The target was mouse RNA-binding protein 12B-A (Rbm12b1).

Target sequence: FYVHLKNLSLNTNKRDLRNLFRDTDLTNDQIKFVYKDERRTRYAFVMFKNQKDYNTALGLHKTVLQYRPVLIDPVSR

Starting antibody Fv, with its heavy chain (HC) and light chain (LC) each numbered sequentially: VH: QVQLVQSGAEVKKPGASVKVSCKGSGYTFQDQYMFWVRQAPGQRLEWIGEINPSSGFTQYNQKFKGRVTLTVDISASTAYMELSSLRSEDTAVYYCARDDGYYHAFDIWGQGTLVTVSS VL: DVVMTQSPLSLPVTPGEPASISCRSSQSLVWSDDNTYLNWYLQKPGQSPQLLIYGVSNRFSGVPDRFSGSGSGTDFTLKISRVEAEDVGVYYCMQGTRYPYTFGQGTKVEIK

Computed backbone of the complex, before any changes:
């Protein structure tokens, strides 16, 4: 179960995302920031191990993190 | 309102260095990449490099490698571009520009700084 | 380096008429994320460049509807449906797919 995070602050780290998703069972290895040629982007992928956590994460769509509304979209695999 | 204000025009001799400043206001300075671009008279725009103010990450056009240094002072909301070992072909208007974070599109530009290199 | 080639380099126009500017890249501008990093700028006389179009076809905030972008891969077009006097200046395409980022030669649009 993957979500695509968009519009992240360039300052966002994995601890910030664990706090955003604190109602889920999320560890650092489930979080992958997206880079283009070593340049940090505003995107990340997060894998959730179960449907409950995945649905919880999607429910946080547009939550403000570091002054930016985080966009959270489903990813099919 | 978001703006980038650059330091004034400079006249330099070959072999000297120049440091151009770019002060950002109206936005969270460390949350946006800063780009530097130049335009020689009658020439196309040329990308010099970029800096992430929050991490200090830089990427340079290899054409300028070893001569250009990008830095920031977050507390002053100011980016700097230093170009050393100046040559006459470095005569140009130098721009700072802010990145949108998605398409490497430069949504806000400074007013430009003319650097003239003459003997 | 990715070479960006614009055509025409000079474009005299009559107000109210359409205008079209071509931009071609020496390599595909599609990145592995399926995004196409092709942007358009206008530099009006005596001014800094301003963003018009990003990601091929998205108008930047405040840009009039008469401006549109299209294309894919290596071939791109900027269209002005009805040229106005304020549209004069030099138009640049720019690629952000590969370092170093590069610009076209510019297309100078003038009222004839």
């Amino acid at each position: 179960f993957y979500v695509h995070l968009k519009n992240l602050s360039l300052n966002t780290n994995k601890r910030d995302l664990r706090n955003l998703f604190r109602d889920t069972d999320l560890t650092n290895d489930q979080i992958k920031f997206v880079y283009k040629d070593e340049r940090r982007t505003r995107y990340a992928f997060v894998m959730f191990k179960n449907q409950k956590d995945y649905n919880t994460a999607l429910g946080l769509h547009k939550t403000v993190l570091q002054y930016r509304p985080v966009l959270i979209d489903p990813v099919s695999r | 309102q978001v703006q980038l204000v650059q330091s004034g025009a400079e006249v330099k001799k070959p072999g000297a260095s120049v440091k151009v400043s770019c002060k950002g206001s109206g936005y969270t300075f460390q949350d946006q990449y800063m780009f530097w671009v130049r335009q020689a008279p009658g020439q196309r725009l040329e990308w010099i490099g970029e800096i992430n103010p929050s991490s200090g990450f830089t990427q340079y056009n290899q054409k300028f490698k070893g001569r250009v240094t990008l830095t920031v002072d977050i507390s002053a909301s100011t980016a700097y571009m230093e170009l050393s070992s100046l040559r006459s072909e470095d005569t140009a208007v130098y721009y700072c520009a802010r990145d949108d974070g998605y398409y490497h599109a430069f949504d806000i530009w400074g007013q430009g700084t003319l650097v003239t290199v003459s003997s | 380096d990715v070479v960006m080639t614009q055509s025409p380099l000079s474009l005299p126009v009559t107000p109210g008429e359409p205008a079209s500017i071509s931009c071609r890249s020496s390599q595909s501008l599609v990145w592995s994320d399926d995004n196409t990093y092709l942007n358009w700028y206008l530099q009006k006389p005596g001014q800094s460049p301003q963003l018009l179009i990003y990601g091929v076809s998205n108008r930047f905030s405040g840009v009039p509807d008469r401006f549109s972008g299209s294309g894919s891969g290596t071939d791109f077009t900027l269209k002005i449906s009805r040229v106005e006097a304020e549209d004069v200046g030099v138009y640049y395409c720019m690629q952000g797919t590969r370092y170093p980022y590069t610009f076209g030669q510019g297309t100078k649009v003038e009222i004839k």

All structures and effects here came from computational predictions of the interface, and none was confirmed by experiment.

## Round 1: HC D31W

HC Asp31, in CDR-H1, formed salt bridges with target Arg42 and Arg68 and hydrogen bonds with Ser9 and the Leu10 backbone. Replacing it with tryptophan sent computed binding sharply down, and the starting sequence remained the working design.

The mutant could not be placed reliably on the target. A bulky, neutral ring was probably a poor substitute for a small acid that paired with arginines.

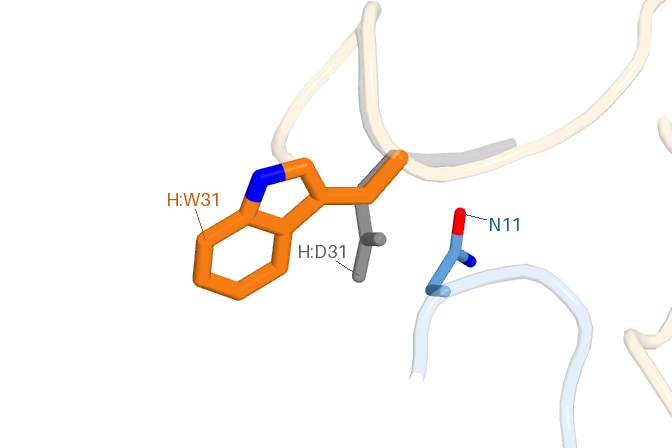
HC D31W near target Asn11, with the old binder laid onto the new pose, the old side chain in gray, the new one in orange and the target residue in blue. Dashes in these pictures mark polar contacts in a single prediction; a bond that most other predictions lack is treated as absent in the text.

## Round 2: HC F35N

HC Phe35, in CDR-H1, rested against target Arg39. An asparagine here was predicted to improve binding, so F35N entered the working design.

The new residue made no consistent contact with the target, and HC Ser54 lost its hydrogen bond to target Asn11. These contacts did not explain the gain.

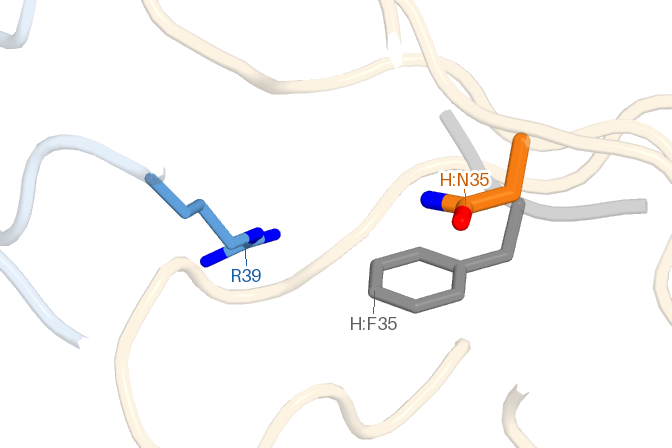
HC F35N beside target Arg39.

## Round 3: HC N52L

HC Asn52, in CDR-H2, only grazed target Leu10. With leucine in its place, computed binding stayed about level, and the mutation was left out.

The leucine packed against target Leu10, while HC Gln32 lost its hydrogen bond to target Arg42. The added hydrophobic contact may have been offset, or simply worth little.

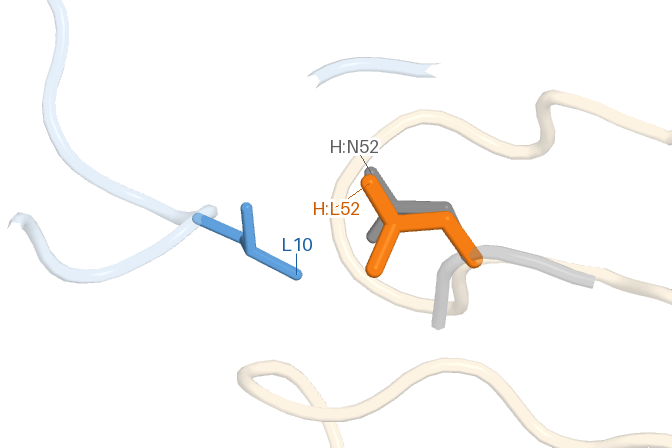
HC N52L beside target Leu10.

## Round 4: HC Q30V

This round put valine in place of HC Gln30, a CDR-H1 residue in faint contact with target Leu10. Predicted binding hardly moved, and the working design kept its glutamine.

Valine lay against target Asn11, and the bond between HC Gln32 and target Arg42 again disappeared. A nonpolar side chain could not hydrogen-bond to the asparagine's amide, which may have limited its value.

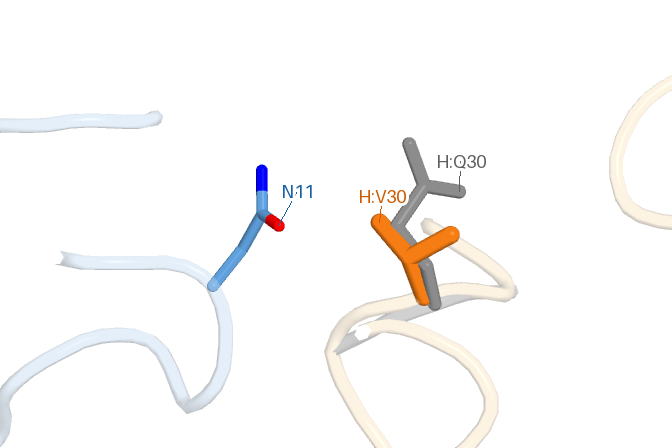
HC Q30V beside target Asn11.

## Round 5: HC Q30T

The same HC Gln30, still just brushing target Leu10, next became threonine. Computed binding went up, and Q30T joined F35N in the working design.

Threonine hydrogen-bonded to target Asn11. Valine and threonine have nearly the same shape, and both variants lost the HC Gln32 bond to target Arg42, so the hydroxyl was the likely source of the gain.

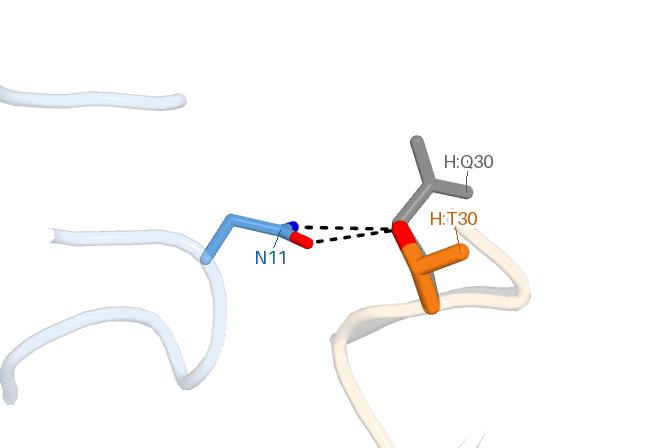
HC Q30T beside target Asn11.

## Round 6: HC S54N and HC F57H

In CDR-H2, HC Ser54 now hydrogen-bonded to the backbone of target Leu10, while HC Phe57 lay against target Glu38 and Arg39. Changing them to asparagine and histidine was predicted to impair binding, and neither mutation was kept.

HC Asn54 bonded to target Asn11 instead, HC His57 scarcely reached Glu38, and HC Tyr102 lost its packing against target Tyr43. The smaller, more polar ring may have covered the target less well, though either mutation could have been responsible.

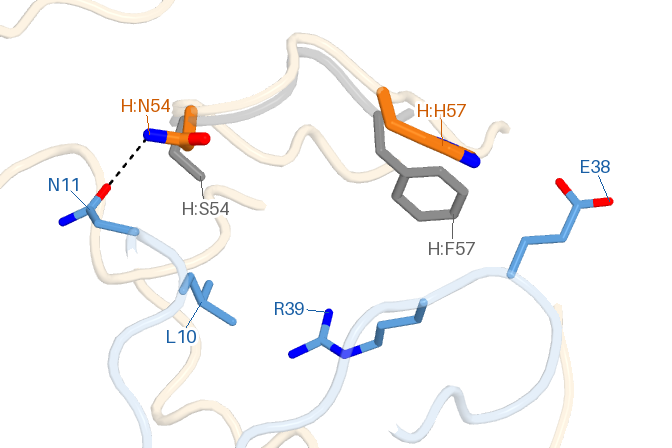
HC S54N and HC F57H with target Leu10, Asn11, Glu38 and Arg39.

## Round 7: HC T28L and LC Y37D

HC Thr28, in CDR-H1, lightly touched target Asn11 and Tyr67, and LC Tyr37, in CDR-L1, packed against target Lys36. With leucine and aspartate in their places, computed binding went down steeply. The pair was dropped.

No dependable bound structure emerged. Losing the aromatic surface beside target Lys36 was a plausible cause, but neither mutation was tried alone.

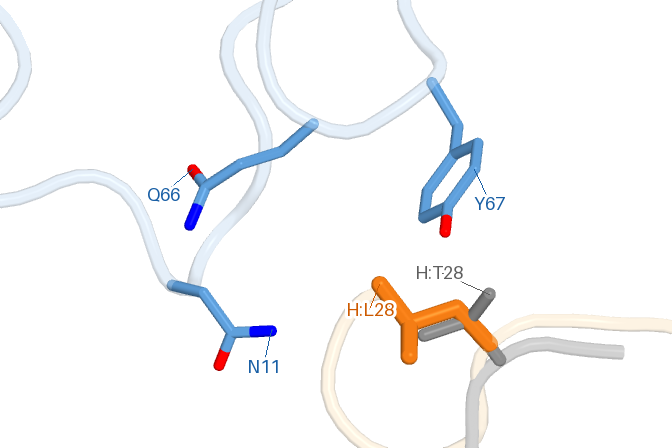
HC T28L with target Asn11, Gln66 and Tyr67.

## Round 8: HC F57R and LC T97E

Arginine replaced HC Phe57, the ring against target Glu38 and Arg39. Glutamate replaced LC Thr97, a CDR-L3 residue whose backbone hydrogen-bonded to target Lys36. Computed binding went down, leaving the working design unchanged.

The backbone bond survived, and HC Gln59 gained a hydrogen bond to target Glu38, but HC Arg57 only skimmed that acid. HC His104 lost its bond to target Lys36, and packing against target Tyr43 and Asp37 also disappeared. Neither new charge formed a salt bridge, so there was probably little to repay these losses.

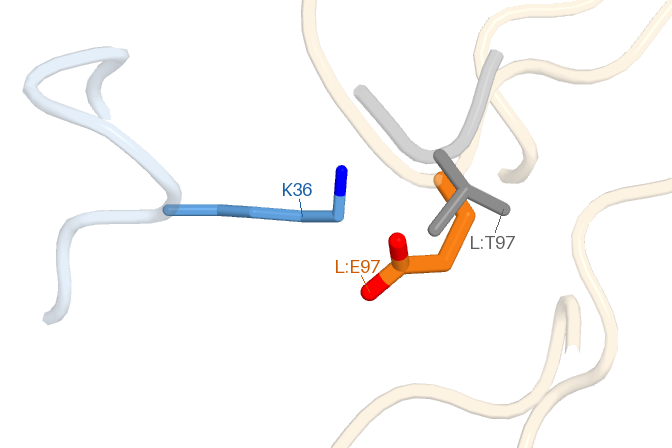
LC T97E beside target Lys36.

## Round 9: HC F57W and HC Q59R

Here HC Phe57, packed against target Glu38 and Arg39, became tryptophan. Its CDR-H2 neighbor HC Gln59, which had no stable target contact, became arginine. The pair was predicted to improve binding, and both were carried forward.

HC Trp57 preserved the packing with a larger ring. HC Arg59 formed salt bridges with target Asp37 and Glu38, and also leaned on Asp37 and hydrogen-bonded to its backbone. A broad ring and a positive charge appeared to suit this loop, although their separate contributions were unknown.

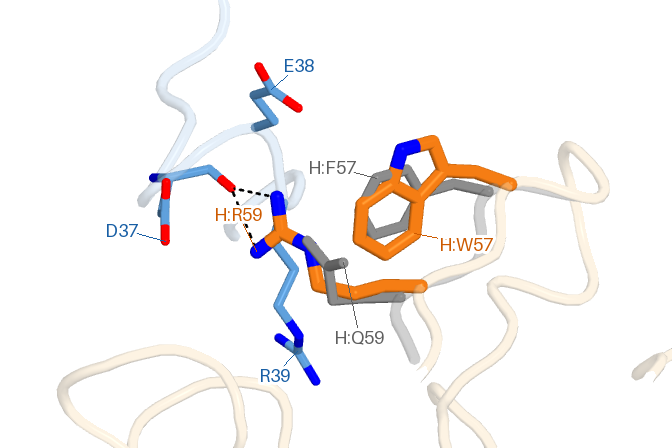
HC F57W and HC Q59R with target Asp37, Glu38 and Arg39.

## Round 10: HC R59W and HC H104W

HC Arg59 paired with target Asp37 and Glu38, while HC His104, in CDR-H3, hydrogen-bonded to target Lys36 and Arg39. Turning both into tryptophan was predicted to impair binding severely, and the working design stood.

The resulting complex was too uncertain to assign contacts. The large rings may have crowded the loop while removing its polar partners.

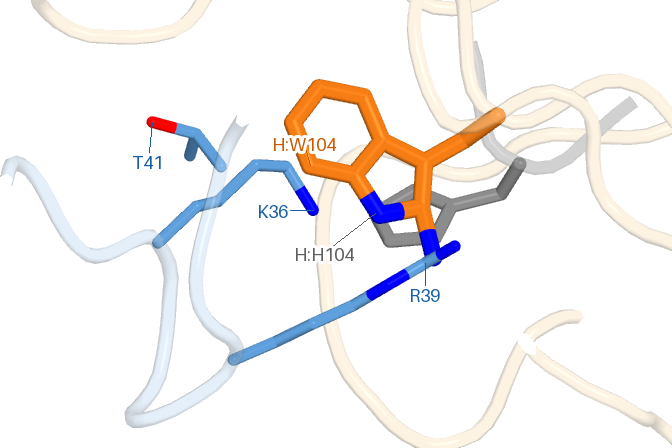
HC H104W with target Lys36, Arg39 and Thr41.

## Round 11: HC Y33A and HC D100Y

HC Tyr33, in CDR-H1, packed against target Leu10 and Arg39 and hydrogen-bonded to the Arg40 backbone. HC Asp100, in CDR-H3, had only marginal contact with target Arg42. When they became alanine and tyrosine, computed binding went far down, and both mutations were discarded.

The prediction gave no trustworthy placement. Removing the well-connected HC Tyr33 seemed the likelier cause, but added bulk at HC position 100 could also have mattered.

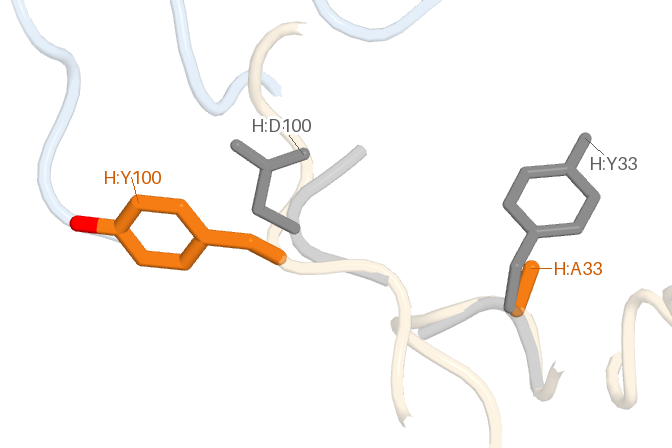
HC Y33A and HC D100Y, with the old binder laid onto the new pose and no target residue near enough to draw.

## Round 12: HC Q32Y and HC D100E

HC Gln32, in CDR-H1, now only brushed target Leu10, Arg42 and Arg68, and HC Asp100 sat at the fringe of Arg42. Substituting tyrosine and glutamate left predicted binding essentially unchanged, so neither was adopted.

Both new side chains stayed just as peripheral, which probably explained the tolerance. Elsewhere, HC Tyr102 gained packing against target Asn7, and HC His104 lost its hydrogen bond to target Arg39.

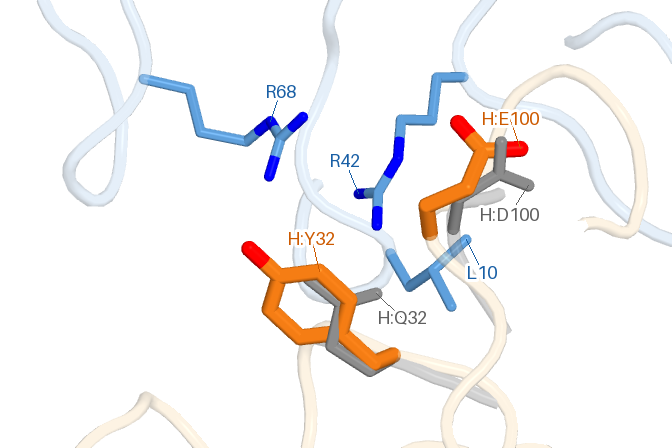
HC Q32Y and HC D100E with target Leu10, Arg42 and Arg68.

## Round 13: HC R59N and LC T97W

Asparagine replaced HC Arg59, the partner of target Asp37 and Glu38, and tryptophan replaced LC Thr97, whose backbone bonded to target Lys36. Computed binding held roughly steady, and the working design was retained.

HC Asn59 made no lasting target contact, LC Trp97 kept the backbone bond, and some packing elsewhere was lost. The contacts did not explain why this cost so little. HC Trp57 may have supplied much of the round 9 gain, or LC Trp97 may have compensated in some unseen way.

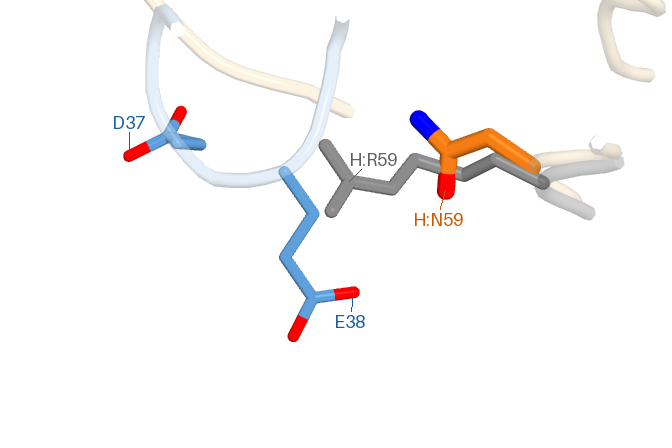
HC R59N with target Asp37 and Glu38.

## Round 14: HC W57L and LC T97R

HC Trp57, which covered target Glu38 and Arg39, became leucine, while LC Thr97, backbone-bonded to target Lys36, became arginine. Together they were predicted to impair binding greatly and were not kept.

HC Leu57 made only glancing contact with target Glu38, and HC Ser54 lost its bond to the target Leu10 backbone. LC Arg97 kept its backbone bond and gained a salt bridge with target Asp37, but sat close to the positive Lys36. Lost ring packing and charge repulsion may both have contributed.

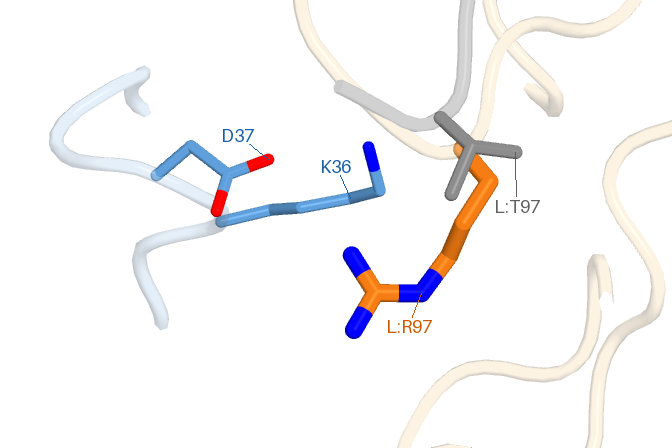
LC T97R with target Lys36 and Asp37.

## What the predictions favored

The best design carried HC Q30T, F35N, F57W and Q59R. Its computed binding was far above that of the start, and its interface was predicted with moderate confidence.

Final sequence: VH: QVQLVQSGAEVKKPGASVKVSCKGSGYTFTDQYMNWVRQAPGQRLEWIGEINPSSGWTRYNQKFKGRVTLTVDISASTAYMELSSLRSEDTAVYYCARDDGYYHAFDIWGQGTLVTVSS VL: DVVMTQSPLSLPVTPGEPASISCRSSQSLVWSDDNTYLNWYLQKPGQSPQLLIYGVSNRFSGVPDRFSGSGSGTDFTLKISRVEAEDVGVYYCMQGTRYPYTFGQGTKVEIK

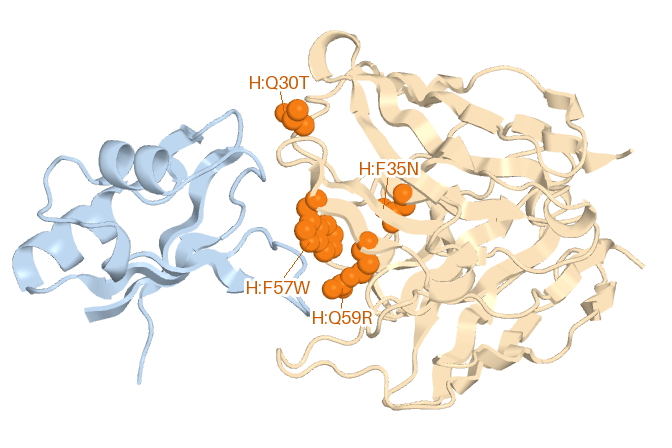
The whole final complex, with the target in pale blue, the binder in pale orange and the side chains that differ from the start as orange spheres.

The predictions favored a binder that met the target's loops with matching charges and aromatic surfaces. Around target Ser9 to Asn11, that meant a small acid at HC 31, reaching Arg42 and Arg68, and a small hydroxyl side chain at HC 30. Along target Lys36 to Arg40, paired mutations pointed to tyrosines at HC 33 and LC 37, histidine at HC 104, and phenylalanine or tryptophan at HC 57. Arginine at HC 59 fitted the target's acids without proving essential, and asparagine was preferred over phenylalanine at HC 35.

Other modelled contacts were never tested by mutation. HC Glu50 and Asp99 formed salt bridges with target Arg39, HC Tyr102 lay against target Arg42 and Tyr43, and LC Trp31 covered target Lys36 and Asp37.

The predictions argued against tryptophan at HC 31. Less directly, they also argued against extra bulk at HC 104, removing the rings at HC 33, HC 57 or LC 37, and placing a positive charge beside target Lys36.